# Nanobody contacts on the UPF0102 protein FJW68_04660

The target was FJW68_04660, a UPF0102 family protein from an Actinomycetota bacterium, and the sequence used may be a single domain of it. Its binding site spanned a helix, a neighboring strand, the loop between them and the C-terminal tail.

Target sequence: MIPKKILGKYGEKHACKFLLGNGYKIIENNYRCRYGEIDIIAFKDNIFYFIEVKTRQSKEFGEPEESIDLPKLKKICLAAQHYISCKNLLECDYRFDAISVIVCNNKPAFKHINNIIQ

Starting nanobody (VHH), 123 residues: QVQLVESGGGLVQAGGSLRLSCTASGRTSDLFAMAWFRQAPGKERDRVSAITLRNGSTWYHDSVKGRFTISRDNAKNTVYLQMNSLKPEDTAVYYCAAAKIPRRNRAESYDYWGQGTQVTVSS

Co-folded model of the target and the binder:
């Protein structure tokens, strides 16, 4: 059985590479506070991005991406609020995104999902 | 779900002071930040100052730094804007706004709005 932690770290590593290749600067990985956690905090074009990474191994062709449930979205939002307050970033713009990483035949595929918290 | 009520506006001479209050009622526990915007005739609403409700971190537009102070009283669900050394250029309708989610620092990103209170600064 492949540990989910190893798969998750693989996905996060490749999501960072994907973001860097698309002109993002990686500010912080695995931010944690008492309210929740954020997988990647990135910056591009004067916008901070709070990014959730979802990693799956594809066992079936065409498997749909899992949505992030409302309790998880709330935790992400609270962690971002804490980050913004602690870093005094009130003048900046923010977005909440997800990156879906699907691993098939040891090859990652990416889907960047914008604005997961409206 | 959240109502915002401003008070404290009025007419004041240049160099004078006013204190605006904004009281929030309803489901206020989900609020991230409150802010003051102002709108002069023929202009867009601009953010004047903001405060986060958990940690009390503040922000000020450059045109008001050193003159305006935002503060909060979470027990009363009230945010204040102390405005000192007022100038005729500060004449505007001042709006209280609140946001549940950090998105953009523009008016479109604020979820709740008060009715506005007029501030007029005479020379």
């Amino acid at each position: 059985m492949i540990p989910k932690k190893i798969l998750g770290k693989y996905g996060e590593k490749h999501a960072c590479k994907f973001l860097l290749g698309n002109g993002y600067k990686i500010i912080e990985n695995n931010y944690r506070c008492r309210y929740g956690e954020i997988d990647i905090i990135a910056f591009k074009d004067n916008i901070f991005y709070f990014i959730e990474v979802k990693t799956r191994q594809s066992k079936e062709f065409g498997e749909p991406e899992e949505s992030i449930d409302l309790p998880k979205l709330k935790k992400i939002c609270l962690a971002a609020q804490h980050y913004i307050s602690c870093k005094n970033l009130l003048e900046c713009d923010y977005r909440f995104d997800a990156i879906s990483v699907i691993v098939c035949n040891n090859k990652p595929a990416f889907k960047h999902i914008n604005n997961i918290i409206q | 779900q959240v109502q915002l009520v401003e008070s404290g506006g009025g007419l004041v001479q240049a160099g004078g002071s006013l204190r605006l209050s904004c009281t929030a009622s309803g489901r206020t526990s989900d609020l991230f930040a409150m802010a003051w915007f102002r709108q002069a005739p023929g202009k867009e609403r601009d953010r004047v100052s903001a405060i986060t409700l958990r940690n009390g971190s503040t922000w000020y537009h450059d045109s008001v730094k050193g003159r305006f102070t935002i503060s909060r009283d979470n027990a009363k669900n009230t945010v204040y804007l102390q405005m000192n050394s007022l100038k005729p250029e500060d004449t505007a309708v001042y709006y209280c706004a609140a946001a549940k989610i950090p998105r953009r620092n523009r008016a479109e990103s604020y979820d709740y709005w008060g009715q506005g209170t007029q501030v007029t600064v005479s020379s």

Nothing was tested at the bench, and all structures and binding effects came from computation. Residues were numbered sequentially along each chain, without an antibody numbering scheme.

On the target, the helix presented C77, Q81, H82, I84 and S85, the loop L90 to C92, the strand D93 to F96, and the tail I117 and Q118. Mutations were made only in the binder, and each round was compared with the parent sequence, the best design up to that point.

## The target's loop, strand and tail

The thing to know about round 1, W59F/N105S, is that it was predicted to weaken the interaction. In the parent, W59 of CDR2 lay against target L90 and E91, while N105 of CDR3 hydrogen-bonded to the E91 backbone and, through its own backbone, to D93. Both replacements were smaller and may have covered the loop less well, but the variant could not be placed reliably.

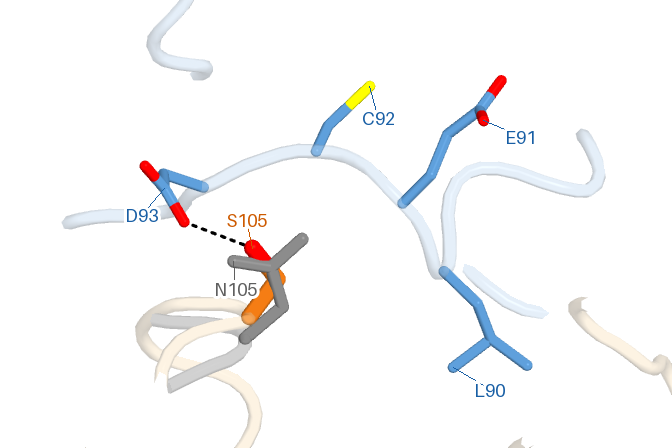
N105S near target L90, E91, C92 and D93, with the old side chain gray, the new one orange and target residues blue. Each close-up shows one of several predicted models, with close polar atoms joined by dashes; the text goes by what most predictions agree on, which may be fewer bonds.

For the binder carrying F32N/R103K in round 2, the modelled association was strongly disfavored relative to the parent sequence. F32 of CDR1 had touched target Q81, I84 and L90. R103 of CDR3 had paired backbones with target Y94 and both contacted and hydrogen-bonded to Q118. No dependable complex emerged, so losing the ring or the guanidinium group remained only a possible cause.

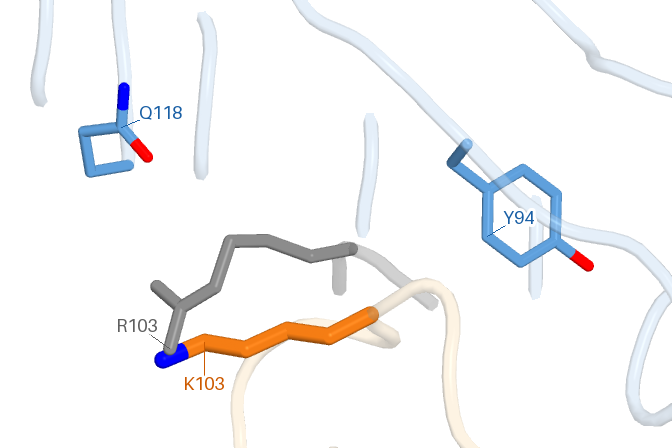
R103K beside target Y94 and Q118.

After S57N/I101R in round 3, the binder showed a large loss in predicted affinity. S57 of CDR2 had hydrogen-bonded to the backbone of target S85, and I101 of CDR3 had rested on target C77 and I117. Arginine seemed a poor match for that nonpolar patch, although the binding geometry was too uncertain to tell.

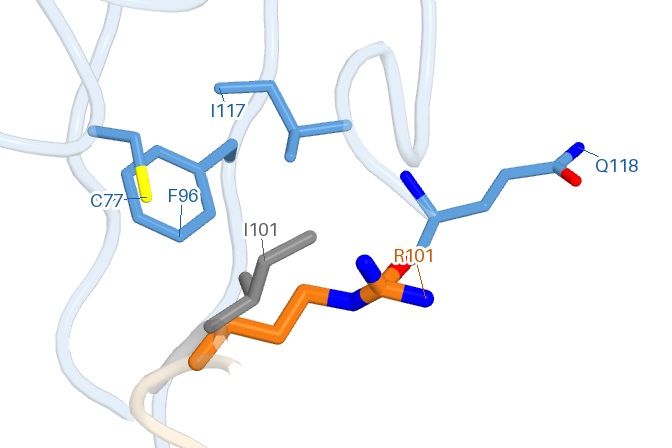
I101R with target C77, F96, I117 and Q118.

Round 4's S57A/R104S was predicted to strengthen the interaction greatly, and it became the parent sequence. A57 traded the serine's hydrogen bond for simple contact with target S85. In CDR3, R104 had lain on target D93, close to the like charge of R95, whereas S104 only grazed C92 to Y94.

Binder R106 now formed a salt bridge with target D93, T52 hydrogen-bonded to S85, and I101 reached Q118. Binder F32 lost target I84 and L90, and K100 lost its backbone bond to Q81. Relief of charge repulsion was a plausible explanation, but neither mutation was tried alone.

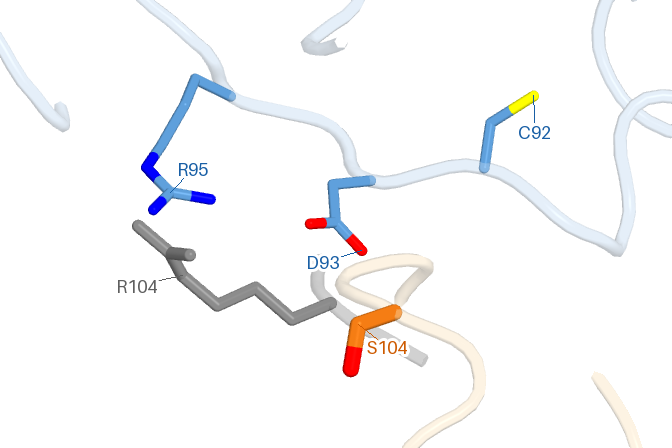
R104S beside target C92, D93 and R95.

## Where CDR2 and CDR3 meet the target

With A57T/I101Q in round 5, the computed association was disfavored relative to the new parent. T57 kept contact with target S85 and restored the bond to its backbone, and binder F32 regained L90. Q101 bonded to the target Q118 backbone but gave up the isoleucine's packing against C77, I117 and Q118. The added hydrogen bonds apparently did not repay that loss.

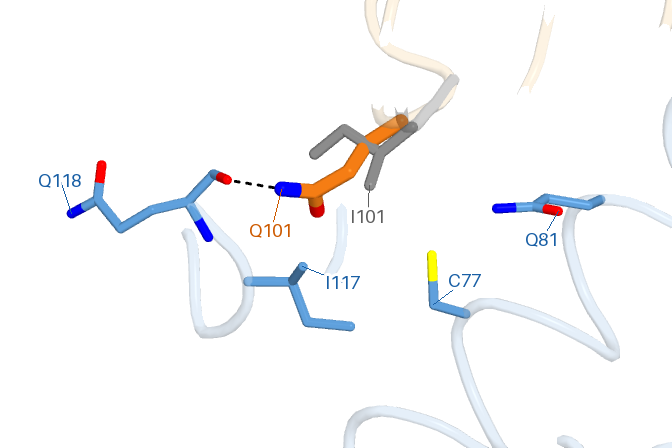
I101Q among target C77, Q81, I117 and Q118.

After W59Y/I101Y in round 6, predicted affinity fell sharply. Y59 still covered target L90 and E91 but lacked the hydrogen bond that W59 made to E91 in this parent. Y101 kept target C77 and I117 but lost Q118, while binder F32 again reached L90. These modest changes only partly explained so large a drop.

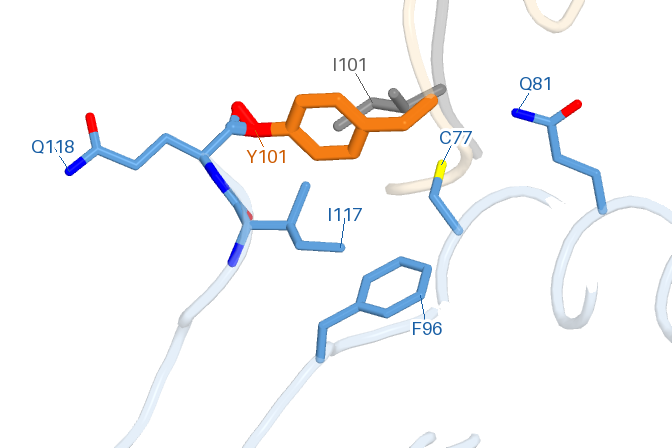
I101Y with target C77, Q81, F96, I117 and Q118.

In round 7, S104Q/N105T was predicted to weaken the interaction severely. It lengthened the small residue beside target C92 to Y94 and replaced an asparagine that had hydrogen-bonded to E91. Crowding at the strand was conceivable, but there was no trustworthy bound arrangement to inspect.

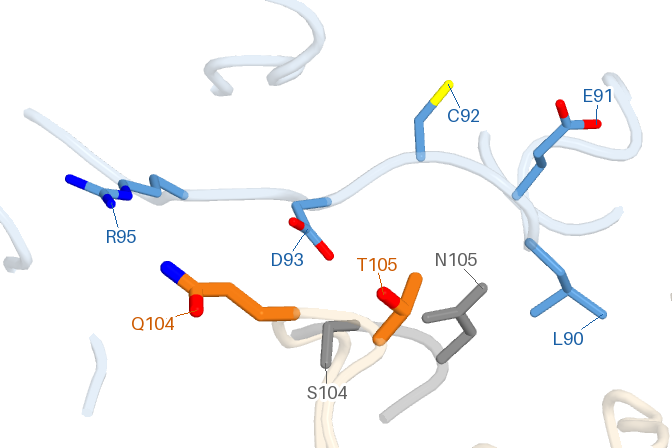
S104Q and N105T along target L90 to D93 and R95.

For the binder carrying I101Y/P102F in round 8, association was strongly disfavored in the model. Y101 retained only target C77. P102 of CDR3 had nestled among target Q81, I84, Y94 and F96, whereas F102 met L90 and Y94, and binder N55 also lost S85. The large rings probably fitted poorly, and removing proline may have loosened CDR3.

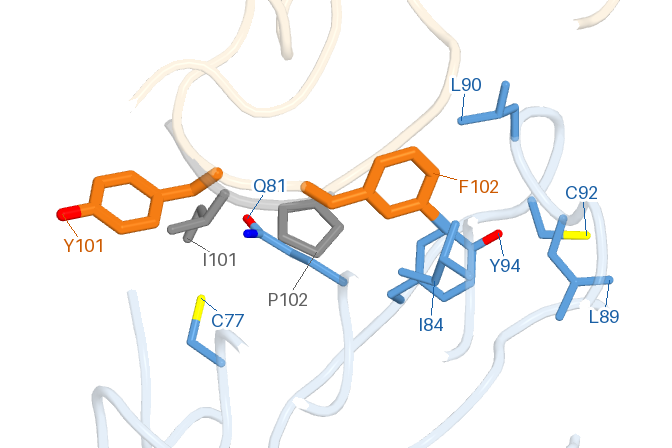
I101Y and P102F with target C77, Q81, I84, L90 and Y94.

## The target's helix and the adjoining loop

After F32H/N55L in round 9, the binder showed a loss in predicted affinity. H32 touched target Q81 as phenylalanine had, and L55 in CDR2 added H82 to the asparagine's contact with S85. The contacts did not explain the decline.

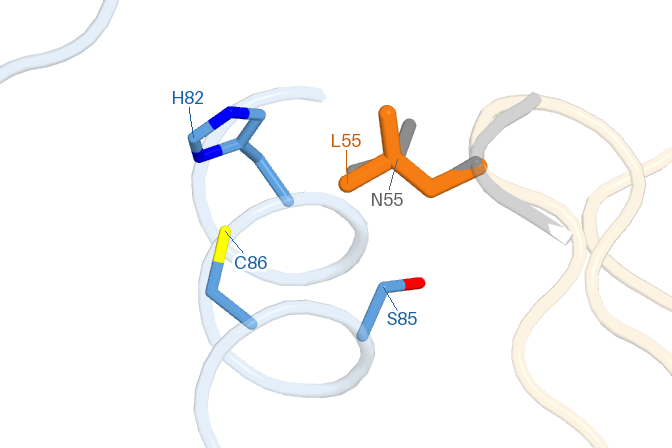
N55L beside target H82, S85 and C86.

Round 10's N105F/R106H was predicted to leave the interaction about unchanged, and the parent was kept. F105 exchanged a hydrogen bond to target E91 for packing against E91 and C92. In CDR3, H106 lost the arginine's salt bridge and hardly reached target D93, which gained a hydrogen bond from binder S104. Gains and losses may have cancelled.

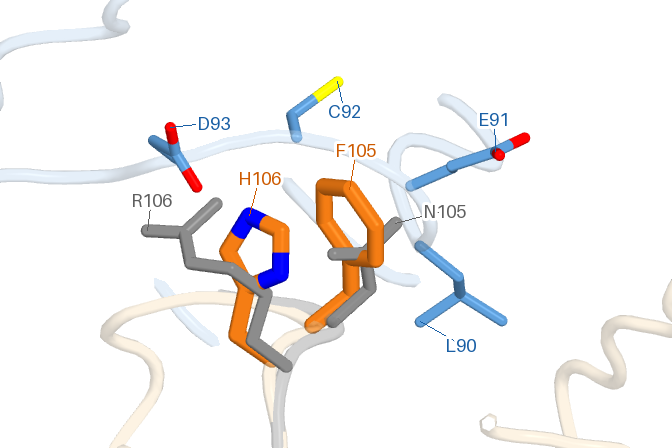
N105F and R106H near target L90, E91, C92 and D93.

With N55I/K100E in round 11, the computed association was favored over the parent, and both mutations were carried forward. I55 contacted target H82 as well as S85, and binder T52 settled against S85. E100 in CDR3, like the lysine, only brushed target Q81. Leucine had made the same contacts at 55 in a losing pair, so those contacts alone could not account for the gain. Isoleucine's shape or the charge reversal may have mattered.

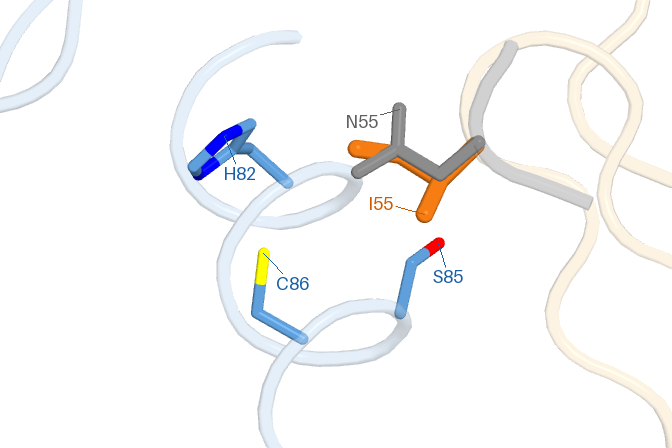
N55I beside target H82, S85 and C86.

## Across the strand, loop and helix

After R103L/S104H in round 12, predicted affinity dropped steeply. L103 preserved the backbone pairing with target Y94, and H104 pressed on D93, which serine had only skimmed. Binder F32 gained target L90, and N105 bonded to the E91 backbone. The contacts offered no clear cause, though a larger residue at 104 again accompanied a loss.

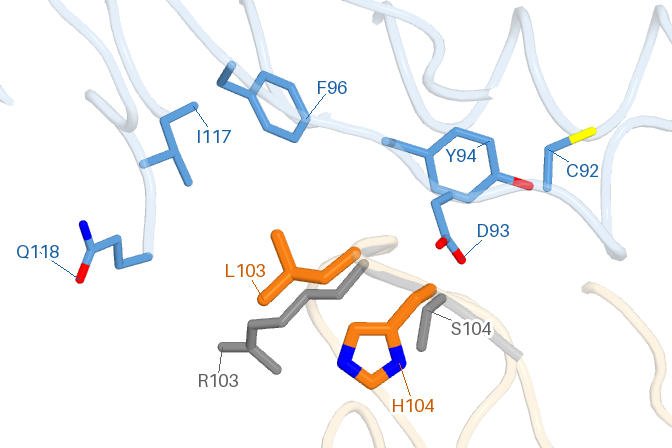
R103L and S104H with target C92, D93, Y94 and Q118.

In round 13, R54W/W59H was predicted to weaken the interaction greatly. R54 of CDR2 had leaned on target Y35, and W59 had covered L90 and E91 while bonding to E91. Histidine offered less surface for that loop, but the variant's placement was too doubtful to assign a cause.

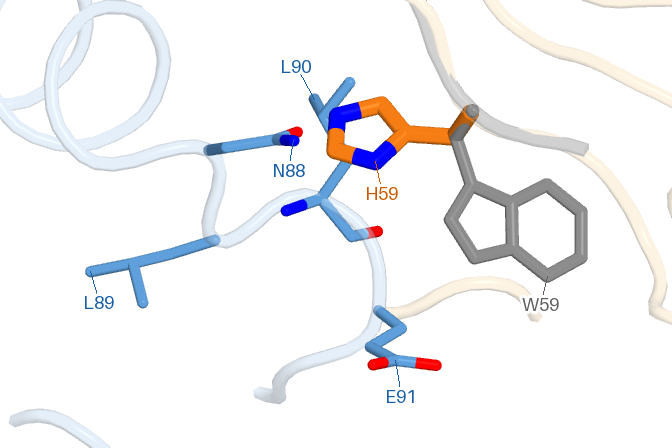
W59H, with the variant laid onto the earlier design's pose, near target N88 to E91.

For the binder carrying L53I/N105Y in round 14, the modelled association was favored, and it became the parent sequence. Position 53 in CDR2 made no lasting target contact with either residue. N105 had only skirted target L90 to D93 in this parent, whereas Y105 lay against E91 and C92. Binder R54 gained a hydrogen bond to target Q81, and S104 gained one to D93. The ring plausibly helped, as it may have in round 10, and here R106 was retained. An indirect effect of I53 remained possible.

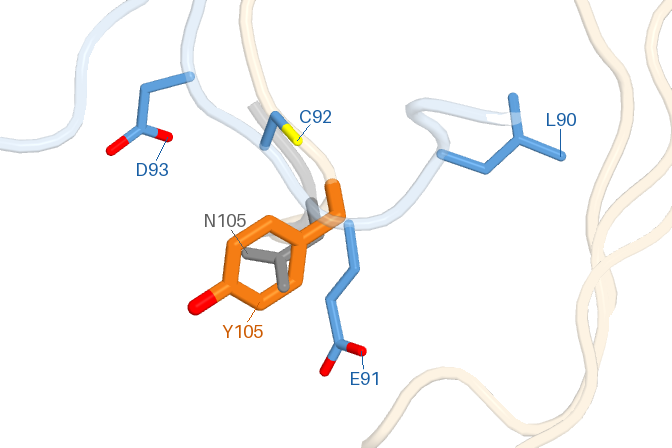
N105Y against target L90, E91, C92 and D93.

After F32H/P102L in round 15, the binder showed a large loss in predicted affinity. H32 added a hydrogen bond to target Q81 but lost I84. L102 kept only target Y94, giving up Q81, I84 and F96. As in round 8, proline's compact ring appeared hard to replace.

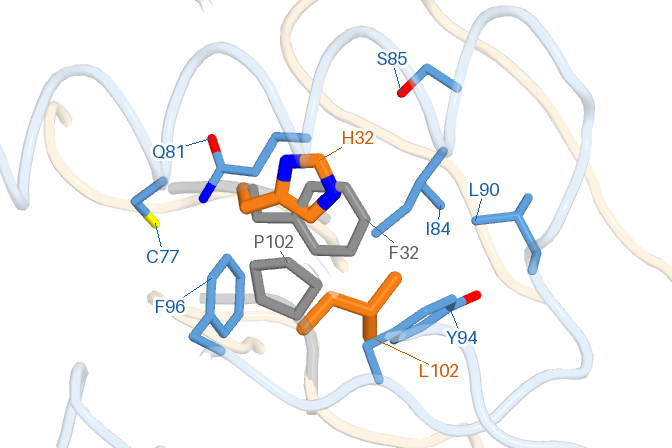
F32H and P102L with target Q81, I84, Y94 and F96.

## What the target wants from a binder

The best design was that of round 14, carrying L53I/N55I/S57A/K100E/R104S/N105Y. It was predicted to bind far better than the start, with a confidently modelled interface.

Final sequence: QVQLVESGGGLVQAGGSLRLSCTASGRTSDLFAMAWFRQAPGKERDRVSAITIRIGATWYHDSVKGRFTISRDNAKNTVYLQMNSLKPEDTAVYYCAAAEIPRSYRAESYDYWGQGTQVTVSS

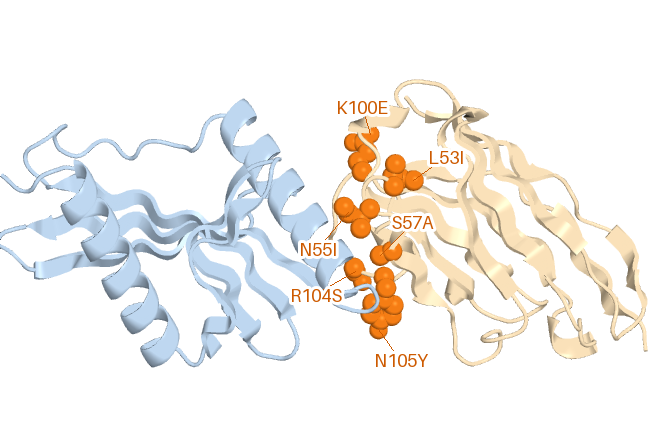
The final complex, with the target pale blue, the binder pale orange and side chains that differ from the start as orange spheres.

The predictions favored compact nonpolar residues at the center of CDR3: I101 against target C77 and Q118, and P102 among Q81, I84, Y94 and F96. Along the target's strand, they favored R103 pairing backbones with Y94, a small S104 bonded to D93, and R106 supplying a salt bridge to D93. The target's loop suited large aromatics, with binder W59 over L90 and E91 and Y105 over E91 and C92, while framework R47 bonded to the L90 backbone.

On the target's helix, the favored design placed F32 against Q81 and I84, I55 against H82 and S85, and a small A57 against S85. Binder T52 and R54 hydrogen-bonded to target S85 and Q81, and D30 formed a salt bridge with K74.

The predictions disfavored designs with polar or aromatic replacements at binder position 101, bulk at 102 or 104, smaller rings at 59, or polar residues at 32. Because mutations always came in pairs, these were trends rather than isolated effects. Extra hydrogen bonds did not rescue the variants that gave up packing at 101 or 102.